Mutating a minibinder against an H/ACA ribonucleoprotein subunit

The target is H/ACA ribonucleoprotein complex subunit 2-like protein isoform X1, from Copidosoma floridanum.

Target sequence: MVEETKVKMELDHDTQDNLDRSIVKETSHEEKLLIANAIAQPMAPKKLAKKIYKCVKRASKNKGCLRNGLKDVQKHIRKGETGIVVFAGDVNPIEIMCHLPVVCENKNIPYCYTPSRQDIGAALGVKRGSLMVLIKKHSDYKDLYEEIKSAMEVLSSPL

Starting binder: QPPYSPENQRRVEEAFREFYRRMRALGISERAIKRAIAVHRLQVRLMGLNADELRAIQQRIIDGVANQ

Here is the predicted structure of the unmutated complex.
């Protein structure tokens, strides 16, 4: 009786915890996606977004490996810098940046969107959001970088 | 114009042809233009854009890449 009650309580407890955590996570994640612009495509799935934020953090610690913001990224792409690009998907009006995916395509720079400018900003260690970043390859995070780059290329494939 | 009328559909296709021509004149690669058009077709379908709304978006892109 005690073991049956304990096992039953444990299953009920675990189920309730998972439901509570799932409901909170899905609501917060779903709200970010609802705010994101419908043309913010290709959008990174949650697992890829987490890897992207980790890579942003690592790149930000290496001088000259990360460019942040519309002006700075455009300037350095014009100068011939390459890498991978991440756009925030919750920019309004998105028209201020909608030419930039075309620039990336034209220069063969892999890119995708993530849902929230605040999450990109948090990965940089700043309180304000970030509209876009360019991440340059570096030995400190090369494996993570190559994984993200490959995933971005699959997201852009018409297959 | 209603977004799904035959007249609007013809105007939408005319907008895409003009966008392609203008982007090629700016030196944008055919691949980049085709991918941009694919995104615009998705946007037209999901948001129900009419031809005038599509042209406005396309003009902003043309202006943006011209300044790059």
């Amino acid at each position: 009786m005690v073991e049956e009650t304990k096992v039953k309580m444990e299953l009920d407890h675990d189920t309730q915890d998972n439901l509570d955590r799932s409901i909170v996570k899905e609501t917060s994640h779903e709200e970010k996606l609802l705010i994101a612009n419908a043309i913010a495509q290709p959008m990174a799935p949650k697992k890829l977004a987490k890897k992207i934020y980790k890579c942003v953090k690592r790149a930000s610690k290496n001088k000259g490996c990360l460019r942040n913001g519309l002006k700075d990224v455009q300037k350095h792409i014009r100068k011939g810098e390459t890498g991978i690009v991440v756009f925030a998907g919750d920019v309004n009006p998105i028209e201020i940046m909608c030419h930039l995916p075309v620039v990336c395509e034209n220069k063969n720079i892999p890119y995708c969107y993530t849902p929230s400018r605040q999450d990109i900003g948090a990965a940089l260690g700043v309180k304000r959001g970030s509209l876009m970043v360019l991440i340059k390859k570096h030995s400190d995070y090369k494996d993570l970088y190559e994984e993200i780059k490959s995933a971005m290329e699959v997201l852009s494939s018409p297959l | 114009q209603p977004p799904y009328s035959p007249e609007n559909q013809r105007r939408v296709e005319e907008a895409f042809r003009e966008f392609y021509r203008r982007m090629r004149a700016l030196g944008i690669s055919e691949r980049a233009i085709k991918r941009a058009i694919a995104v615009h077709r998705l946007q037209v379908r999901l948001m129900g854009l009419n031809a005038d709304e599509l042209r406005a978006i396309q003009q902003r892109i043309i202006d943006g890449v011209a300044n790059q």

All structures and binding outcomes here were predicted by computer, and none was measured.

The first mutant was R31P/G64A. In the starting binder, R31 on helix 2 formed a salt bridge with target E105 and hydrogen-bonded to its backbone and to N108, while G64 on helix 3 only grazed target H99. The mutant ranked far worse than the start, with no reliable binding pose. Proline removes the charge and constrains the backbone, making it the likelier culprit, though the pair was not separated.

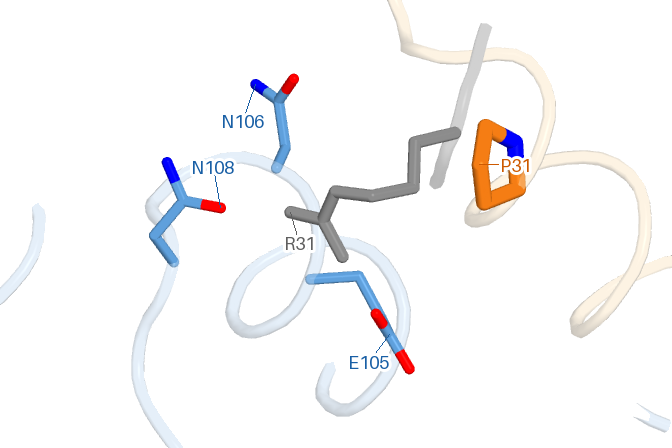
R31P near target E105, N106 and N108, with the old side chain gray, the new one orange and target residues blue. In every panel, a dashed line is a polar contact in that particular model; the description keeps to bonds found in a majority of the models.

I28H/Q68E changed two binder loop residues. I28 lay against target N106, and the terminal Q68 hydrogen-bonded to the backbone of target Q74 and touched R78 and V103. Predicted binding weakened sharply, and no convincing complex emerged. Histidine may have fitted poorly, or glutamate may have missed glutamine's hydrogen-bond donor.

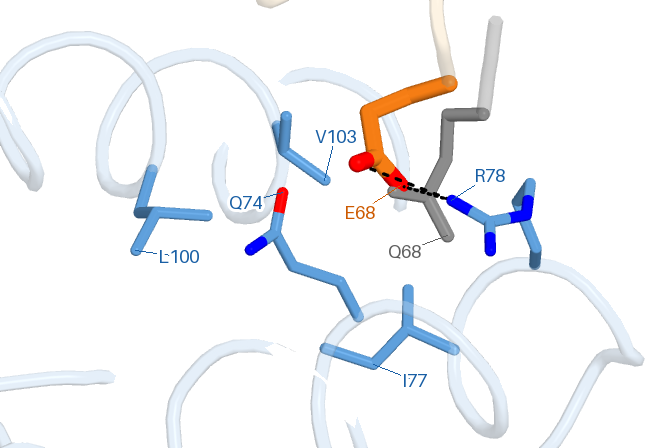
Q68E beside target Q74, R78 and V103.

In E18K/R35K/R60E, the binder's E18 had no stable contact, R35 was salt-bridged to target E105, and R60 rested on target E95. The ranking hardly moved, so the start remained the incumbent. In a shifted pose, K35 kept the bridge and hydrogen-bonded to the backbone of target S156, while E60 only brushed E95 and C98. Lysine apparently could stand in for arginine at 35.

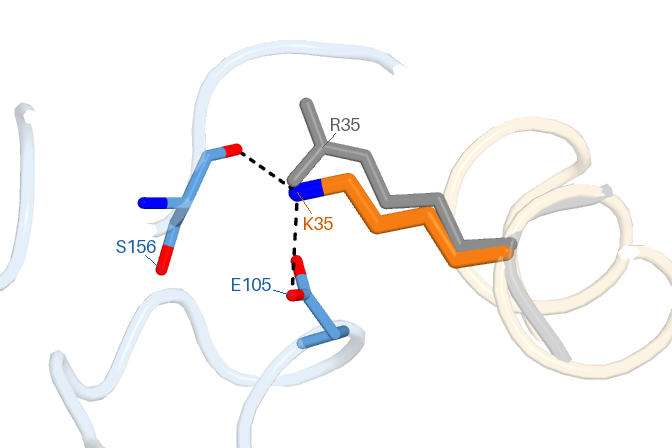
R35K with target E105 and S156, the old binder overlaid on the new pose.

I28V/R31E/A36V altered the binder's contact with target N106, its R31 bridge to E105, and an alanine that skimmed V102. This was a much poorer predicted binder, without a dependable pose. A glutamate facing target E105 would turn attraction into repulsion, although either valine could have contributed.

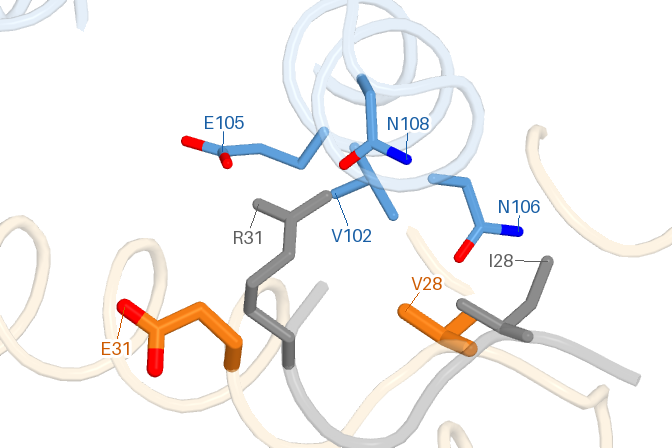
I28V and R31E near target E105, N106 and N108.

R31L/R60N replaced the binder arginines that met target E105 and E95, respectively. It ranked worse. L31 found no lasting partner, N60 hardly reached E95, and binder S29 and A32 each lost a contact with target N106. Leucine cannot form the salt bridge, and its loss may have loosened the neighboring residues.

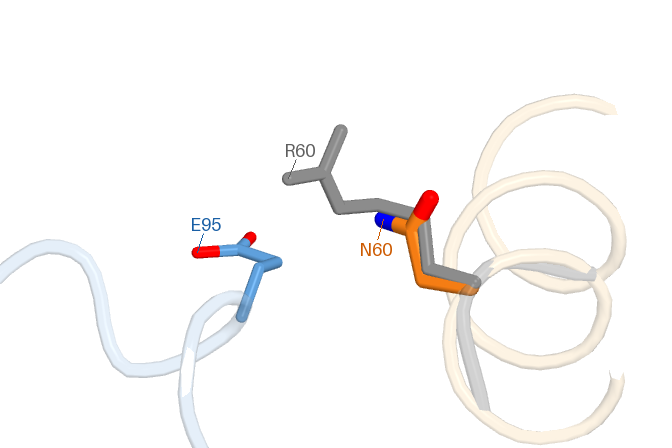
R60N with target E95, the old binder overlaid on the new pose.

A32V enlarged a binder helix 2 residue that sat against target E105 and N106. On its own, it was predicted to weaken binding greatly. V32 touched only E105, and binder S29 lost both its hydrogen bonds to N106. The helix probably approaches too closely here to accommodate a branched side chain.

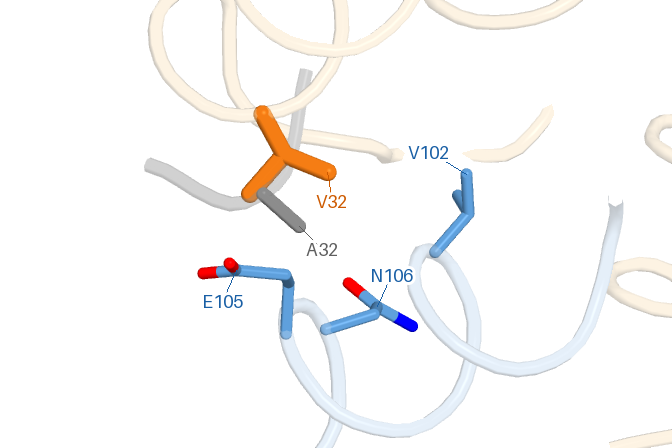
A32V with target V102, E105 and N106.

G48K replaced a binder loop glycine that had no consistent target contact. The mutant ranked better and became the incumbent. K48 made no consistent contact either, but the pose shifted and binder M47 and I57 settled onto target I94. The benefit looks indirect, perhaps because a less flexible loop repositioned these hydrophobic side chains.

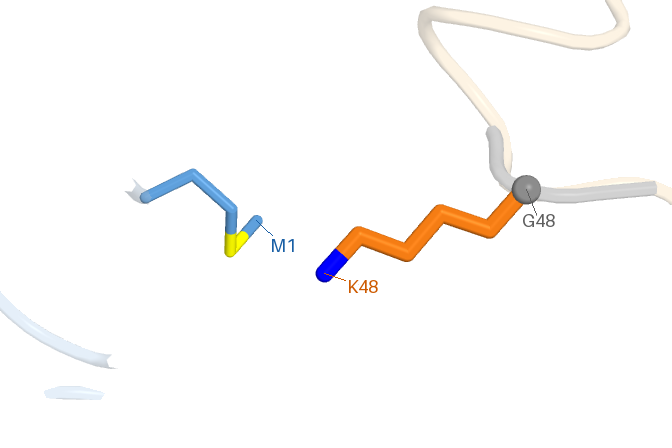
G48K and target M1, the old binder overlaid on the new pose.

Q43F/R60D was built on that design, in which binder Q43 touched target I39 and R60 lightly met I94, E95 and C98. Predicted binding was essentially unchanged, and the pair was dropped. The pose moved, with F43 covering target A38, I39 and I94 while binder M47 lost I39 and I94. D60 sat against the like-charged E95. Gains and losses may have canceled.

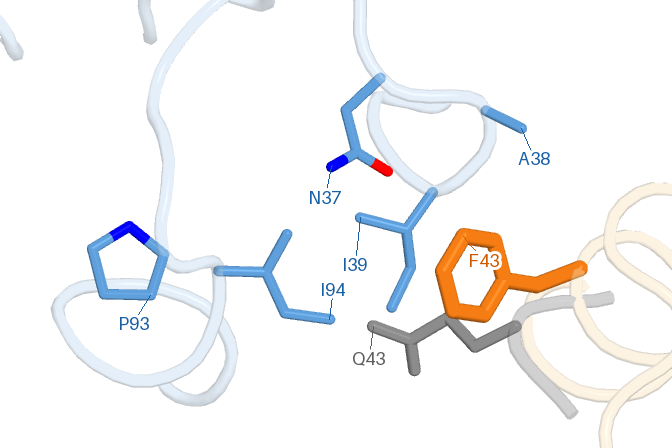
Q43F against target A38, I39 and I94.

A36G/A38Q/I61T involved binder A36, which grazed target V102, A38, which had no regular contact, and I61, which lay on target C98 and H99. It was a better predicted binder, and all three mutations were kept. The pose shifted, placing T61 on H99 and V102. Binder V39 gained target C98 and R35 hydrogen-bonded to Y111, though Q43 and M47 left I39. Smaller residues at 36 and 61 may have let the helices reseat, but no single mutation can be credited.

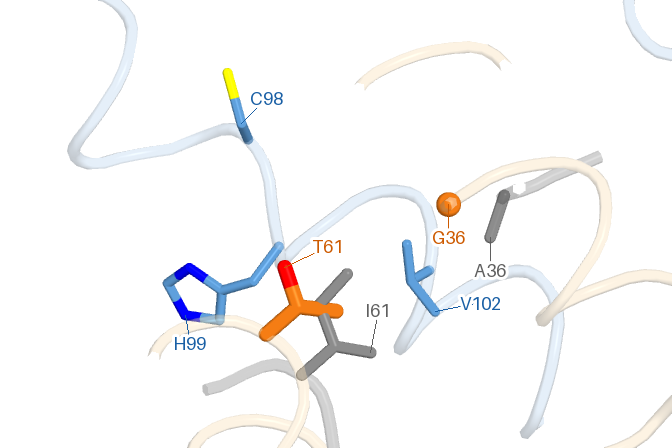
I61T and A36G with target C98, H99 and V102.

Next came R35K/G64T. Binder R35 now touched target E105 and hydrogen-bonded to Y111 and the Q41 backbone, while G64 skimmed H99 and V103. The pair was predicted to strengthen binding and became the incumbent. K35 held on to Q41 and lay along P101 and E105, T64 took over H99 from T61, and binder L42 gained target I39. Threonine plausibly filled space that glycine left empty, though lysine may share the credit.

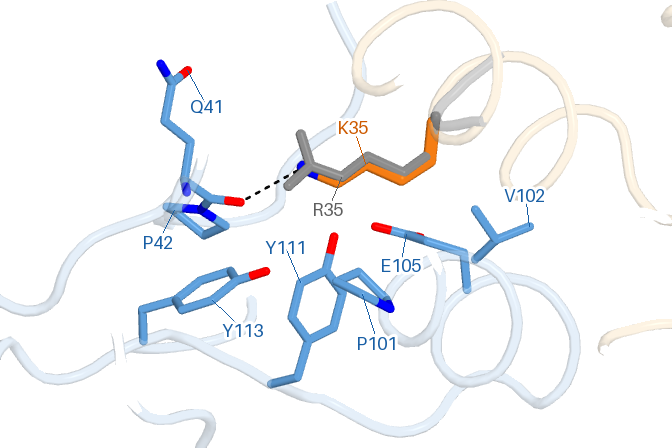
R35K among target Q41, P101, E105 and Y111.

Q1D changed the binder's first residue, which had no persistent target contact. It ranked level with the incumbent and was not kept. D1 also stayed clear of the target, which probably explains the indifference.

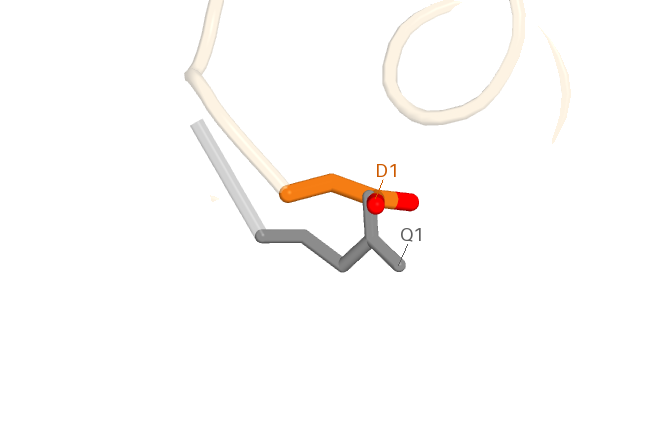
Q1D, the old binder overlaid on the new pose, with no target residue close enough to draw.

Q43M replaced a binder helix 2 glutamine that by now rested on target C98. There was no real change in predicted binding, and the incumbent stayed. M43 reached target I94 and E95 as well as C98, so extra hydrophobic contact here evidently did not guarantee a gain.

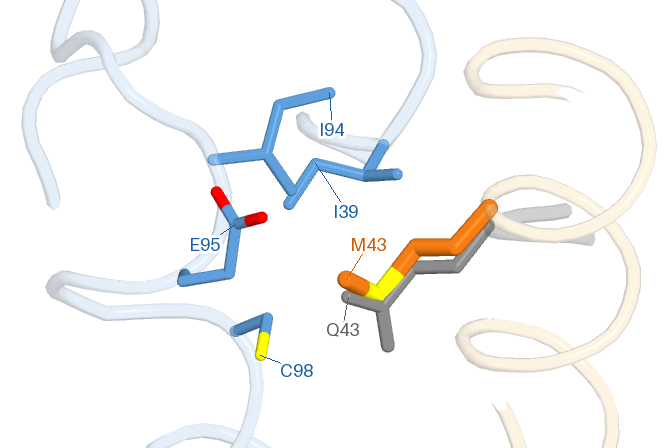
Q43M with target I94, E95 and C98.

S29A removed the hydroxyl from a binder loop residue whose backbone hydrogen-bonded to target N106. The mutant ranked about the same and was set aside. A29 kept that bond, suggesting that backbone placement mattered more than the serine side chain.

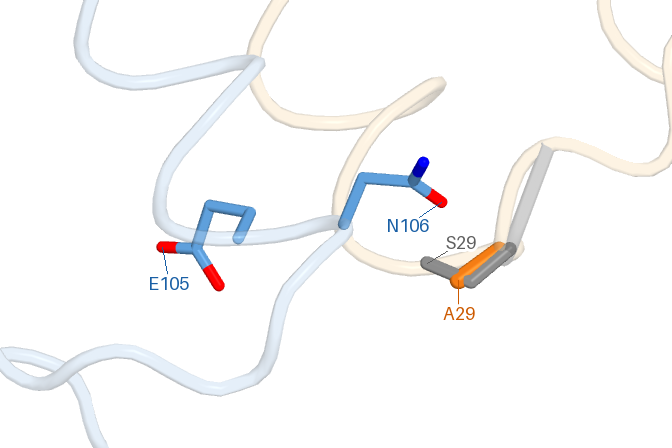
S29A beside target E105 and N106.

T64L/N67L put leucines in binder helix 3, where T64 leaned on target H99 and N67 scarcely touched R78. Predicted binding held steady, and neither was adopted. The leucines made much the same contacts, while binder Q68 gained a hydrogen bond to target Q74 and T61 lost V102. Position 64 seemed to accept either polar or hydrophobic packing.

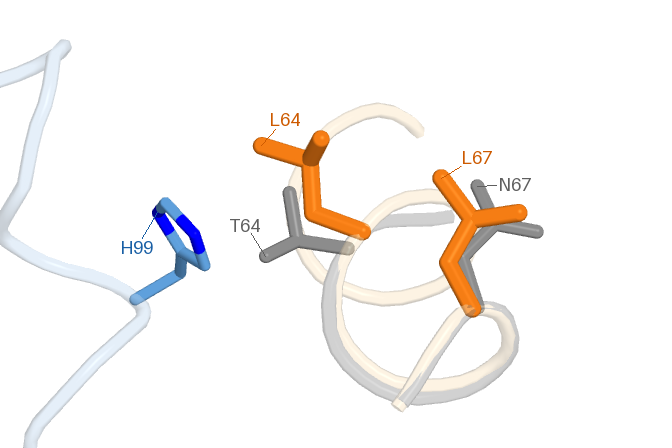
T64L and N67L with target H99, the old binder overlaid on the new pose.

R31M/A32L changed the binder arginine bridging to target E105 and the alanine nestled against E105 and N106. It ranked far below the incumbent and gave no trustworthy pose. Lost charge and added bulk were both plausible causes, in line with the earlier mutations at these positions.

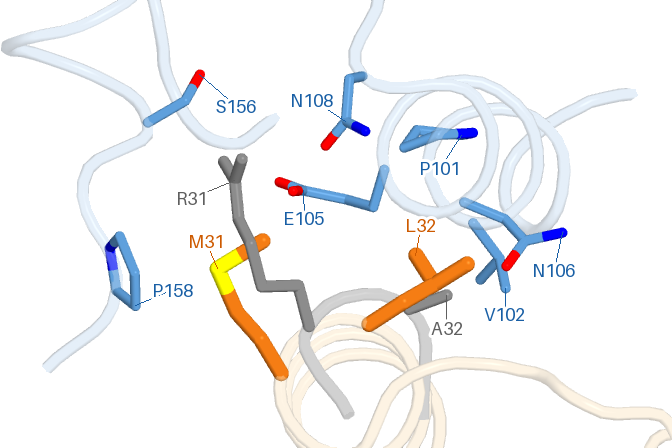
A32L and R31M near target E105 and N106, the mutant overlaid on the earlier design's pose.

In K35E/T61L, binder K35 had been bonded to the target Q41 backbone and lying along P101 and E105, with T61 on V102. The result was a far poorer predicted binder whose pose was uncertain. Glutamate would face the negative E105 and could not donate the hydrogen bond, and leucine may also have crowded V102.

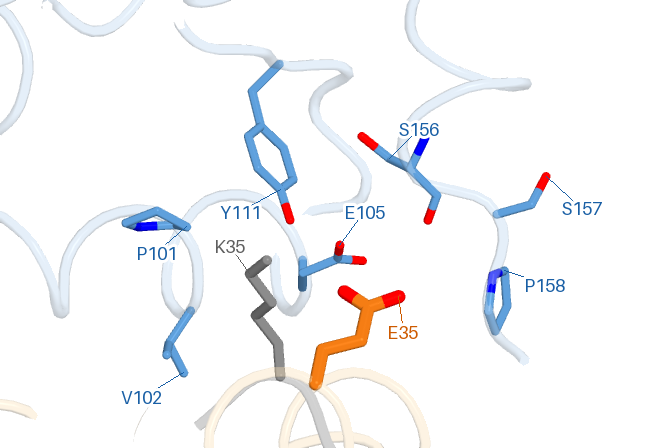
K35E near target P101, E105 and Y111, the mutant overlaid on the earlier design's pose.

K35R/V39I/T61I restored two original binder residues at those same sites and enlarged V39, which touched target C98. It was predicted to weaken binding severely. R35 hydrogen-bonded to target Y111 and the I39 and Q41 backbones, binder I39 reached C98 and P101, and I61 met H99 and V102. However, binder T64, V65 and Q68 lost H99, V102 and V103, respectively. The combined bulk may have lifted the end of helix 3 away.

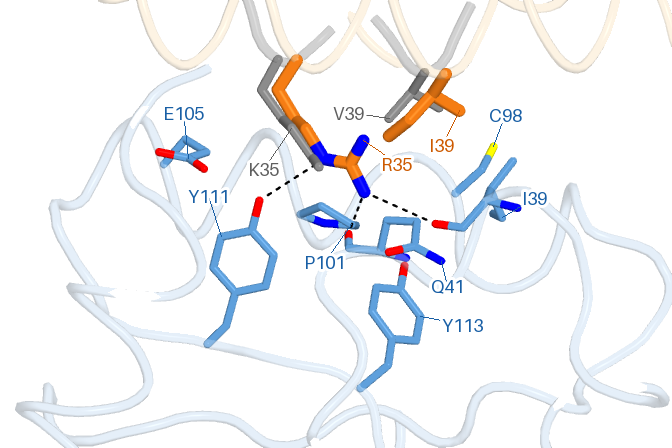
K35R and V39I with target Q41, C98, P101, E105 and Y111.

I28L/K35Q changed the binder isoleucine on target N106 and the lysine spanning Q41, P101 and E105. This mutant ranked worse. L28 still touched N106, but binder S29 lost its bond there and V65 left target V102. Q35 kept P101 and E105 while hydrogen-bonding to the backbone of V102 instead of Q41. A displaced loop or the lost Q41 bond could have been responsible.

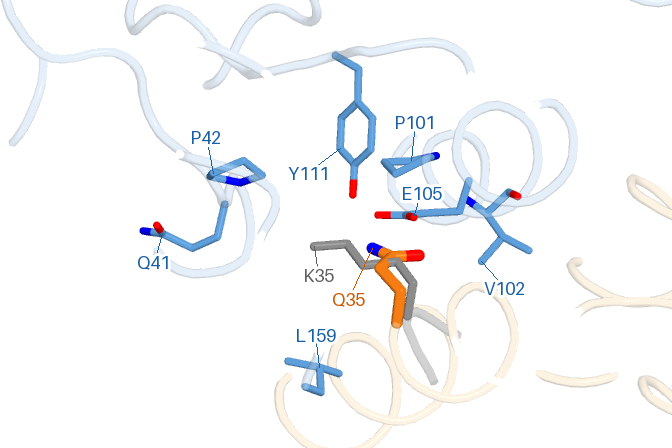
K35Q with target Q41, P101, V102 and E105.

K35Y/L46W placed aromatics at that binder lysine and at L46, which rested on target I39. The ranking was about even, so the incumbent stood. Y35 preserved the Q41 backbone bond and lay against P101, E105 and Y111, while W46 touched target A38 instead of I39. Positive charge at 35 therefore seemed dispensable when the bond and packing survived.

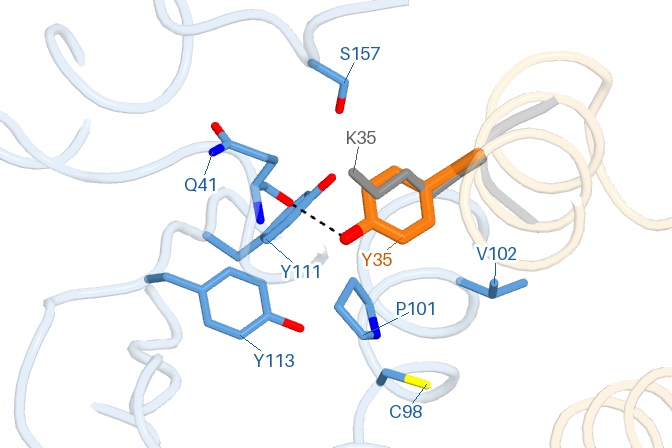
K35Y among target Q41, P101 and Y111.

The best design overall was R35K/A36G/A38Q/G48K/I61T/G64T, which ranked far better than the start and had a confidently predicted interface.

Final binder: QPPYSPENQRRVEEAFREFYRRMRALGISERAIKKGIQVHRLQVRLMKLNADELRAIQQRTIDTVANQ

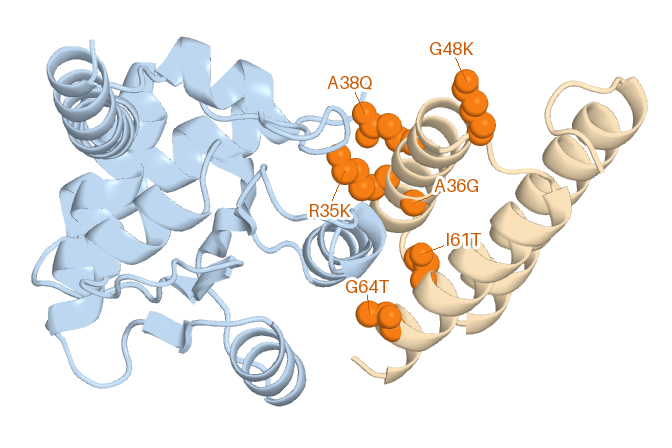
The final complex, with the target pale blue, the binder pale orange and side chains that differ from the start as orange spheres.

The predictions favor a binder that fits closely around target E105 and N106. That means arginine at binder 31 for the salt bridge, a residue as small as alanine at 32, and a backbone at 29 placed to hydrogen-bond to N106, with I28 alongside. Every mutant that changed 28 or 31 ranked lower, though always with other mutations present. Binder 35 appears to want a long side chain that lies along target P101 and E105 and donates a hydrogen bond to the Q41 backbone, as lysine and tyrosine did.

The rest of the modelled interface is mostly packing: binder V39 and Q43 on target C98, L42 and L46 on I39, M47 on I94 and E95, and T61, T64 and V65 along H99, V102 and N106. Binder R60 and Q68 add hydrogen bonds to target E95 and K107. Lysine was preferred to glycine at binder 48, while larger hydrophobic residues at 43, 46 and 64 brought no gain. The predictions argue against acidic residues facing target E105, extra bulk at binder 32, and enlarging 35, 39 and 61 together.